Designing a minibinder against a restriction endonuclease S subunit

The target is a bacterial restriction endonuclease subunit S, or possibly one domain of it.

Target sequence: MGGCTSHTLGVENWKPFRLNELFDIKYGINMELNSCVETDLDDPEGINFVARTESNNGISERVKKVEGKTPQPAGLITCAGGGSVLSTFLQEEPFYSGRDLYLLIPLQPMSKLAKLFCITVIKGNKYRYSYGRQANITLPYLELMLPATESGCPNFNFMEDYMKSLPYGDRIS

Starting binder, a 66-residue design with two helices: MSKKEEEFIEALLKAFMTLMQYIATLYELYKEGIISKEELKKLTSIAEKAFEKSNDYIIKEIEKDE

The two are predicted to dock like this:
């Protein structure tokens, strides 16, 4: 099934949705990297430390497990409220995280490809946060333009199908 | 997944993010009444076709280097 898409985005039929209509938004574990013991990228016991950066899927270091701190589970979306604001990534491994990092937990079932669609749309709004503007308080109310069903709900099935139709889309999921 | 496939997927997602950024801007112009719904449809369609063309070009470049 790959190849050039026969799906069009149909943006004229998209609707605005607030981020808090799509996700339960929780502040991350907020650890200090300086209090962690850094380890090698190849350490099988290492834990990703997610920060407010745009690079490397948000991962600033790998660290040794911290006693008494349970890593946040794989499958969560991280979104920066400060630093590189709206840097947003799907975390495919358990992780610790630092300050001004939020977890976006889908309110409805959302496939990996639908998550990546949403992540891309969130990142498309980064231009709004130039010159040190923060999103810590406003993040729940960020409006995303997304494909909608005829009943006016977010169309996660379309988002997934569109991502599948992109070149190598089947390799993403 | 090969390193070339990883590079393409990264480039594709960056291009898609750029497309989403442009669409967000066009939607603001529509909300402000600067462009019509029909103009929004036409401009996003043109941008979407450009995105599709860029994907084809990137694939050819990656495969040519193999």
């Amino acid at each position: 099934m790959g190849g050039c898409t026969s799906h069009t985005l149909g943006v004229e039929n998209w609707k605005p949705f607030r981020l808090n209509e799509l996700f339960d938004i929780k502040y991350g574990i907020n650890m200090e990297l300086n209090s962690c013991v850094e380890t090698d990228l190849d350490d099988p016991e290492g834990i990703n430390f997610v920060a407010r950066t745009e690079s490397n899927n948000g991962i600033s270091e790998r660290v040794k497990k911290v006693e008494g701190k349970t890593p946040q589970p794989a499958g969560l979306i991280t979104c920066a409220g400060g630093g590189s604001v709206l840097s947003t990534f799907l975390q495919e491994e358990p992780f610790y995280s630092g300050r001004d990092l939020y977890l976006l937990i889908p309110l409805q079932p959302m496939s990996k490809l639908a998550k990546l669609f949403c992540i891309t749309v969130i990142k498309g709004n980064k231009y709004r946060y130039s010159y040190g503007r923060q999103a810590n308080i406003t993040l729940p109310y960020l409006e995303l333009m997304l494909p909608a069903t005829e009943s006016g709900c977010p169309n996660f099935n379309f988002m997934e199908d569109y991502m599948k139709s992109l070149p190598y889309g089947d390799r993403i999921s | 997944m090969s390193k070339k496939e990883e590079e393409f997927i990264e480039a594709l997602l960056k291009a898609f993010m750029t497309l989403m950024q442009y669409i967000a801007t066009l939607y603001e112009l529509y909300k402000e009444g600067i462009i019509s719904k029909e103009e929004l449809k036409k401009l996003t369609s043109i941008a979407e076709k450009a995105f599709e063309k860029s994907n084809d070009y990137i694939i050819k470049e990656i495969e040519k280097d193999e």

The target site has a largely hydrophobic center, including L9, V11, W14, F117 and V121. One flank offers target G124, N125, Y127, R128, E143 and M145, while the other includes a loop bearing target L166, P167 and Y168.

All structures and effects on binding described here are computed predictions, not measurements. Each variant is made from and compared with the working design, the best one so far. Residues belong to the binder unless marked as the target's.

Problem: What does Q21T do in the first helix?

Solution: Computed binding goes up, and Q21T enters the working design. Threonine keeps glutamine's contact with target G124, while T25 now rests against target Y127. The shorter side chain may let the helix settle closer.

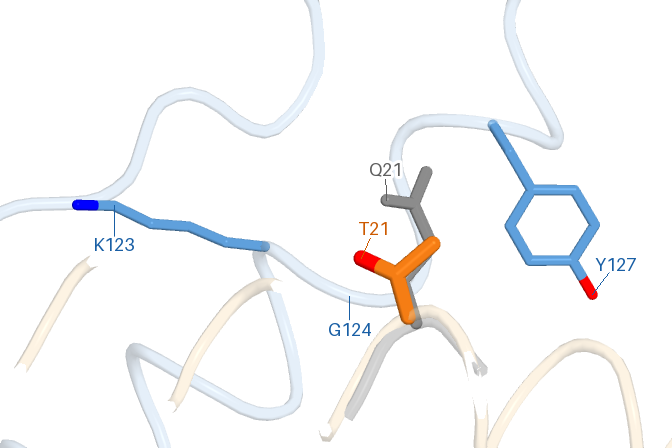
Q21T near target K123, G124 and Y127, with the old side chain gray, the new one orange and target residues blue. In every panel, a dashed line is a polar contact in that particular model; the description keeps to bonds found in a majority of the models.

Problem: How does A24W/E28A/E48W fare?

Solution: The variant is far less likely to bind, by the model, and is discarded. No reliable placement emerges, so its contacts are unknown. Removing the E28 salt bridge to target R128, replacing E48 beside the target L9 backbone, or crowding by either tryptophan could contribute.

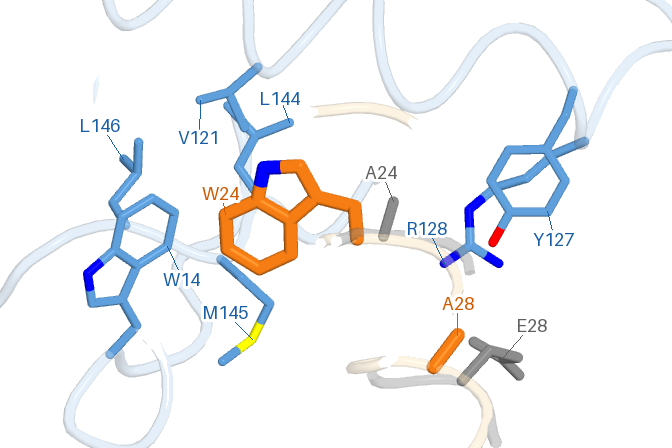
A24W/E28A laid onto the earlier design's pose, near target W14, Y127, R128 and M145.

Problem: What follows from A24K/E48Q/E52K?

Solution: The set is predicted to be deleterious and is dropped. K24 forms hydrogen bonds to target N125 and E143, and K52 to target H7 and T8. However, K24 puts a positive charge near target R128, Q48 lacks glutamate's packing against target T8, and T25 leaves target Y127. These costs may outweigh the new bonds.

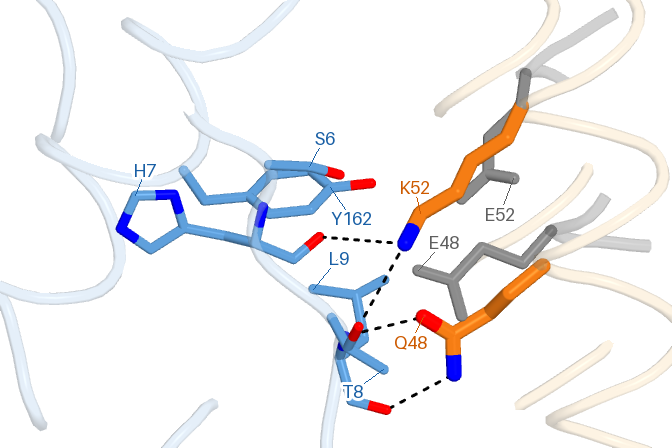
E48Q/E52K beside target H7, T8 and L9.

Problem: Does I59M in the second helix matter?

Solution: Computed binding is about unchanged, so I59 stays. Methionine keeps the contact with target P167 and also reaches target Y168, with no evident benefit.

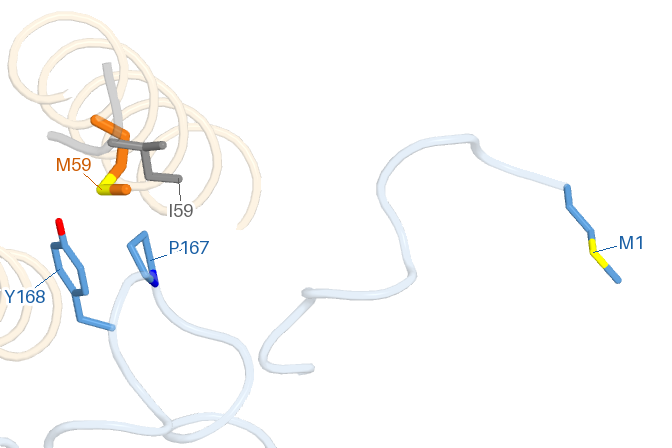
I59M beside target P167 and Y168.

Problem: What is the effect of L12V/E48D/N55E?

Solution: Computed binding goes down, and the working design stands. D48 bonds to more backbone, spanning target L9 to V11, and E55 bonds to target Y162. But D48 lies near the like charge of target E12, and although V12 still meets target L166, F51 no longer does. Repulsion and looser packing are both plausible causes.

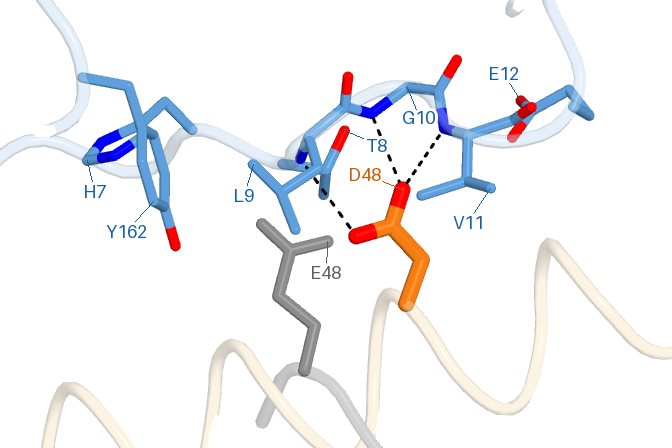
E48D along target T8, L9, G10, V11 and E12.

Problem: How does L12Q/L19Y/N55R compare?

Solution: It is predicted to be strongly deleterious and is set aside. Q12 gives up leucine's packing against target L166, yet Y19 gains target L9 and V11, and R55 forms hydrogen bonds to target S6, H7 and Y162. These mixed changes do not explain so large a drop.

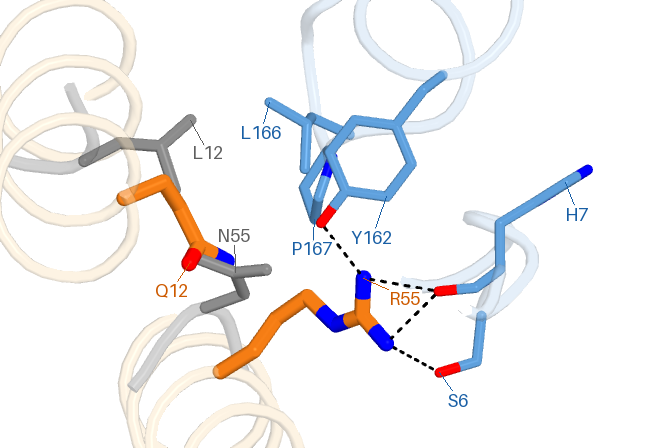
N55R/L12Q with target S6, H7, Y162, L166 and P167.

Problem: What happens with I23L/K37Y/E48Y?

Solution: Computed binding falls sharply, and none is kept. L23 adds contact with target W14, but Y37 loses lysine's contact with target E12. Y48 still bonds to the target L9 backbone, though its bulky neutral ring may suit that loop less than a carboxylate does.

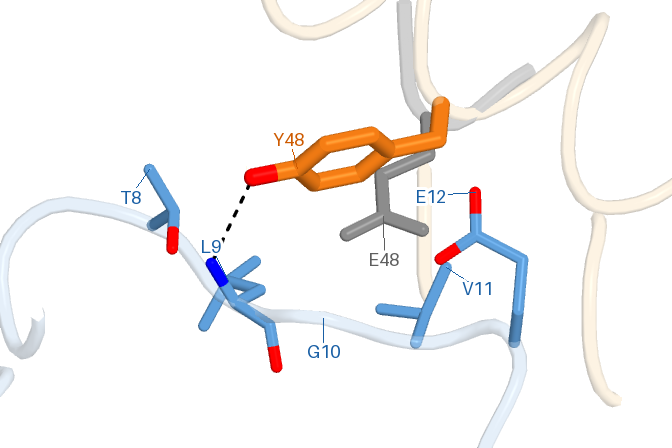
E48Y near target T8, L9 and V11, with the old binder laid onto the new pose.

Problem: What does A24F do alone?

Solution: The variant is less likely to bind, by the model, so it is rejected. Alanine only grazes target G124, N125 and Y127, whereas phenylalanine presses against these and target W14 and V121. Meanwhile M20 loses target T120. The ring may crowd its neighbors or cover polar groups that it cannot satisfy.

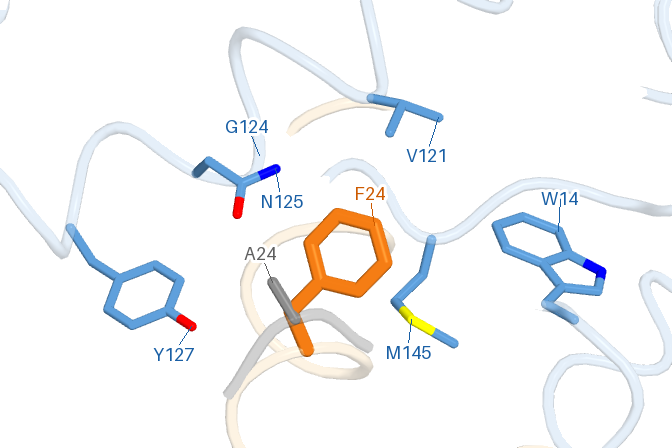
A24F among target W14, V121, G124, N125 and Y127.

Problem: And E48M alone?

Solution: Computed binding goes down steeply, so E48 stays. Methionine lies against target L9, V11 and W14, but glutamate's hydrogen bond to the target L9 backbone is gone, and I23 and F51 lose contacts too. Hydrophobic packing apparently cannot replace a polar partner for this loop.

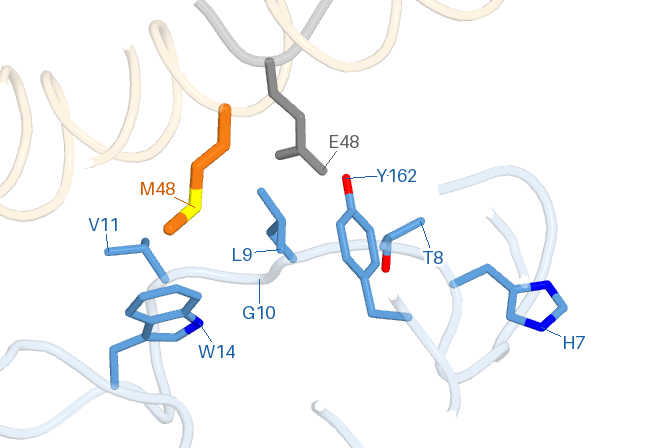
E48M near target T8, L9, V11 and W14.

Problem: What comes of L12M/I23V/E63Q?

Solution: The set is predicted to be neutral and is not adopted. Position 12 trades target L166 for target P167, V23 still meets target V11, and position 63 has no lasting contact either way. Both interface substitutions preserve hydrophobic character, which may explain the tolerance.

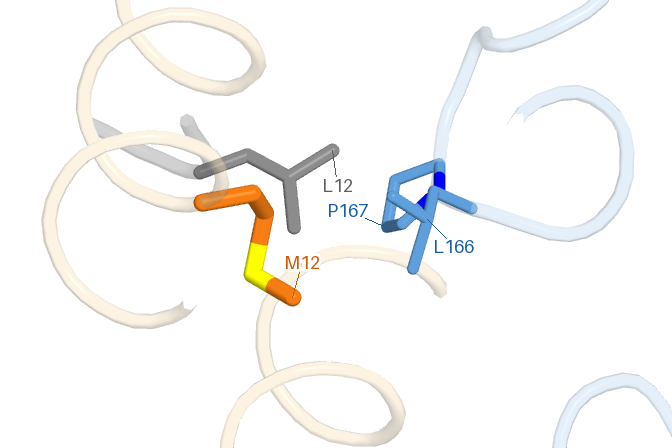
L12M beside target L166 and P167.

Problem: How does Y27E affect the complex?

Solution: The variant is much less likely to bind, by the model, and is discarded. Glutamate keeps tyrosine's contact with target M145 and adds target V11, but the binder shifts position. A negative charge probably sits poorly against these nonpolar side chains.

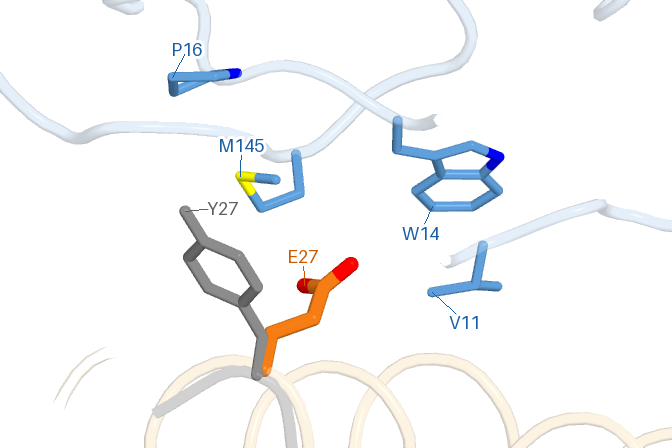
Y27E near target V11, W14, P16 and M145.

Problem: Where does L12V/E28W/K41A lead?

Solution: Computed binding drops a long way, leaving the working design as it is. V12 retains contact with target L166, but W28 merely leans on target R128 and A41 hardly reaches target E12. Both replace salt bridges, whose loss is a likely cause, though neither substitution is tested alone.

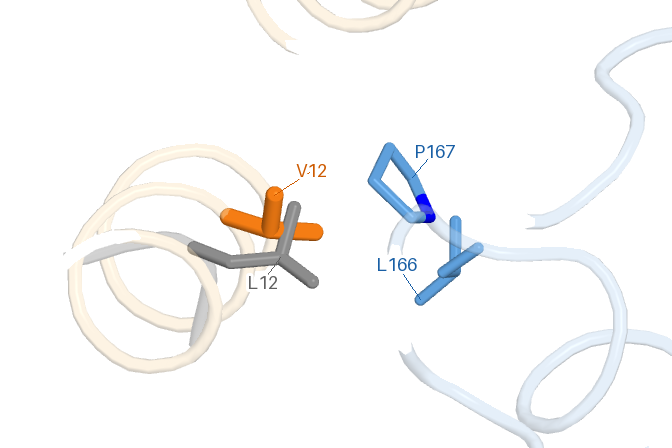
L12V beside target L166 and P167.

Problem: Does I62V make a difference?

Solution: It is predicted to be neutral, and I62 remains. Isoleucine has no persistent target contact here and valine only brushes target Y168, so removing a carbon changes little.

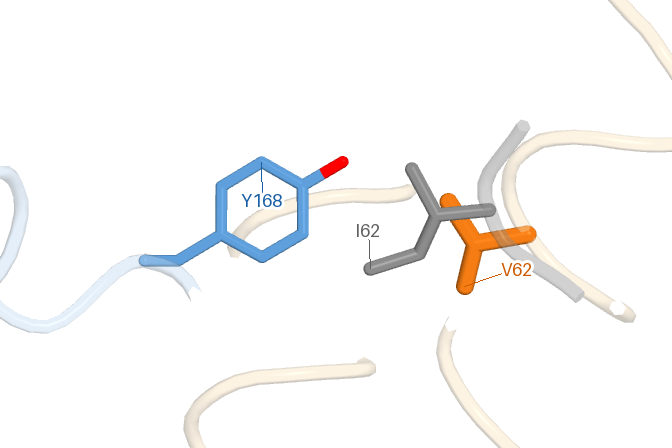
I62V near target Y168.

Problem: What results from L12Q/A24N/T25K?

Solution: The variant is more likely to bind, by the model, and becomes the working design. Where alanine made scant contact, N24 hydrogen-bonds to target N125 and the target G124 backbone, and rests against target Y127. K25 keeps threonine's contact with that ring, while Q12 largely releases target L166. A compact, neutral amide seems suited to position 24, although the gain belongs to the whole set.

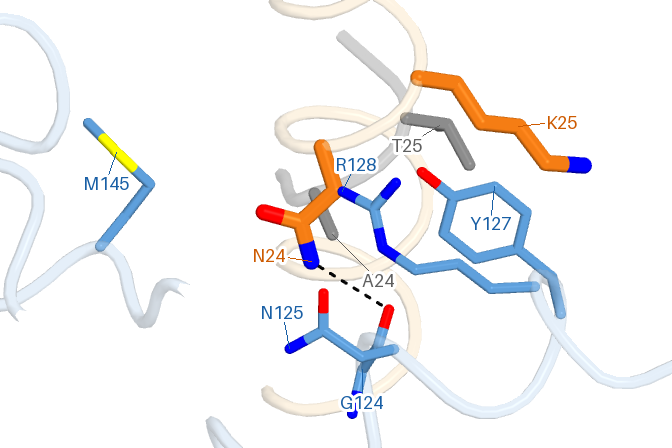
A24N/T25K near target G124, N125, Y127 and R128.

Problem: What does Y27R/E28D/N55I change?

Solution: The set is predicted to be beneficial and is carried forward. Y27 only skims target P16 in the working design, whereas R27 lies along target M145. D28 preserves the salt bridge to target R128 and adds a hydrogen bond to target Y127. I55 brings a nonpolar surface to target P167, whose backbone now bonds to Q12. Either flank could supply the gain.

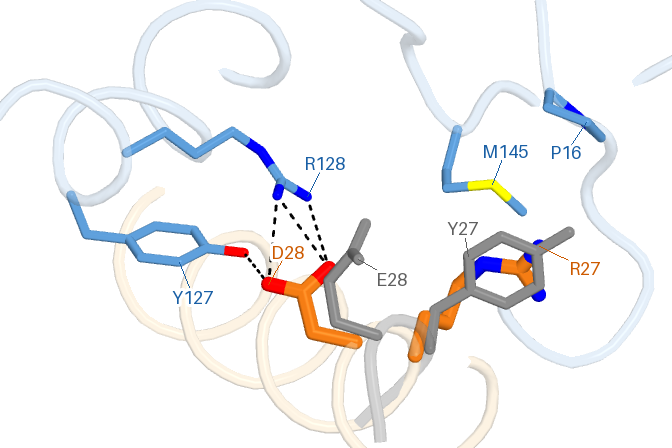
E28D/Y27R with target P16, Y127, R128 and M145.

Problem: How does E5Y/T21V/E66M turn out?

Solution: Computed binding goes down, and the set is dropped. Y5 touches target Y168 and R171 but cannot keep the salt bridge to the arginine. Position 21 moves from target Y127 to target G124, and M66 loses a hydrogen bond to target Y168. The missing charge pair is one plausible cause.

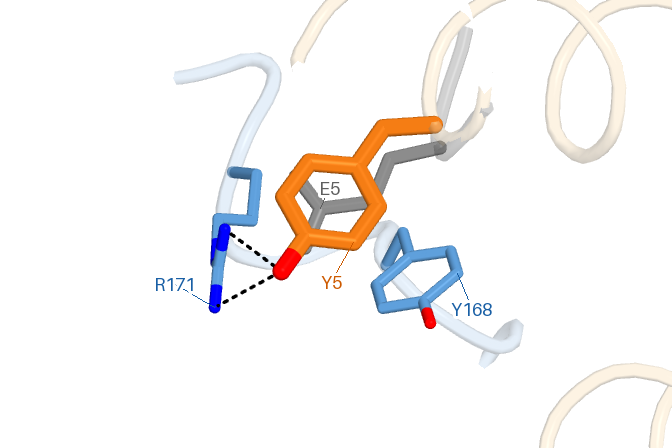
E5Y beside target Y168 and R171.

Problem: What about K25Y/R27I/K31F?

Solution: By the model, this variant is far less likely to bind, and it is rejected. Y25 stays on target Y127, while I27 and F31 gather around target M145. The K31 salt bridge to target E143 disappears, the binder moves, and F16 loses target L9 and W14. New packing on the flank may come at the center's expense.

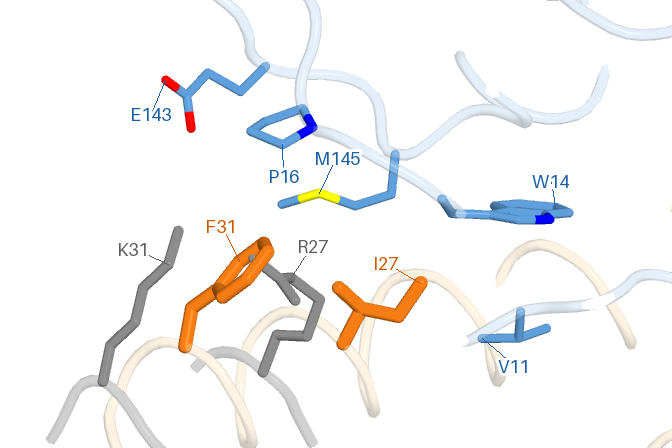
R27I/K31F near target V11, W14, P16, E143 and M145.

Problem: What does E66L do at the binder's C terminus?

Solution: Computed binding holds about steady, and E66 is retained. Leucine loses the hydrogen bond to target Y168 and finds no stable contact, suggesting that this bond contributes little.

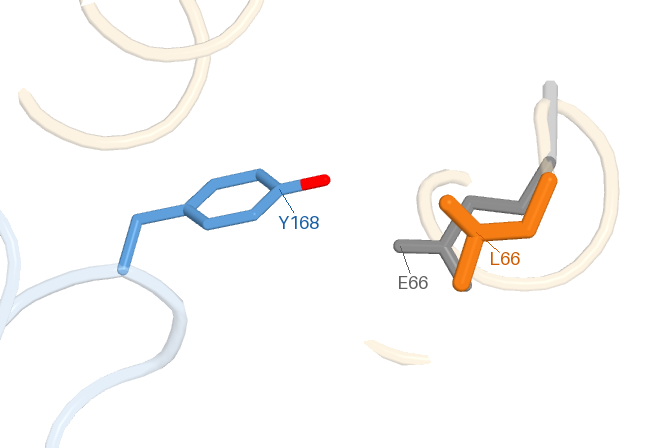
E66L near target Y168.

The best design overall carries L12Q/Q21T/A24N/T25K/Y27R/E28D/N55I. It has a confidently predicted interface and is far more likely to bind than the starting binder, by the model.

Final sequence: MSKKEEEFIEAQLKAFMTLMTYINKLRDLYKEGIISKEELKKLTSIAEKAFEKSIDYIIKEIEKDE

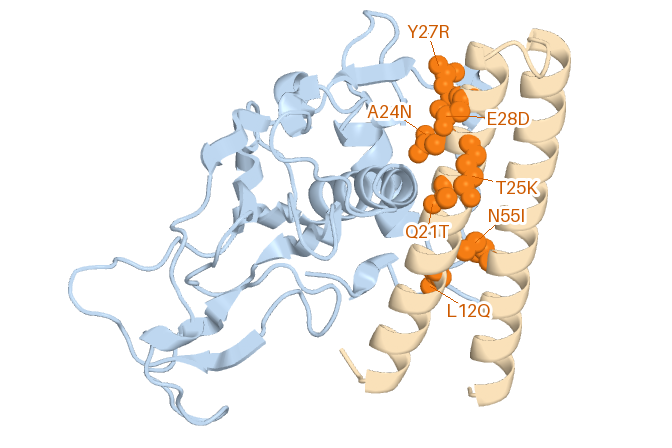
The final complex, with the target pale blue, the binder pale orange and side chains that differ from the start as orange spheres.

The predictions favor a hydrophobic center bordered by well-matched polar groups. F16, M20, I23 and F51 cover the patch around target L9, V11 and W14, while F8, I9, I55, I59 and I62 meet target P167 and Y168. Many of these are never substituted, so their importance is inferred from contacts. Single substitutions support threonine over glutamine at 21 and glutamate over methionine at 48. E48 ends up bonding to the backbone of target L9 to V11, and every variant replacing it lowers computed binding.

Combined substitutions point to a small neutral hydrogen-bonding residue at 24, arginine at 27 and isoleucine at 55. They also favor keeping acids at 5 and 28, facing target R171 and R128, and lysine at 31, facing target E143. Positions 59, 62 and 66 tolerate the single substitutions tried. The predictions argue against bulky residues at 24, glutamate at 27, and trading salt bridges or the backbone bonds of E48 for extra hydrophobic contact.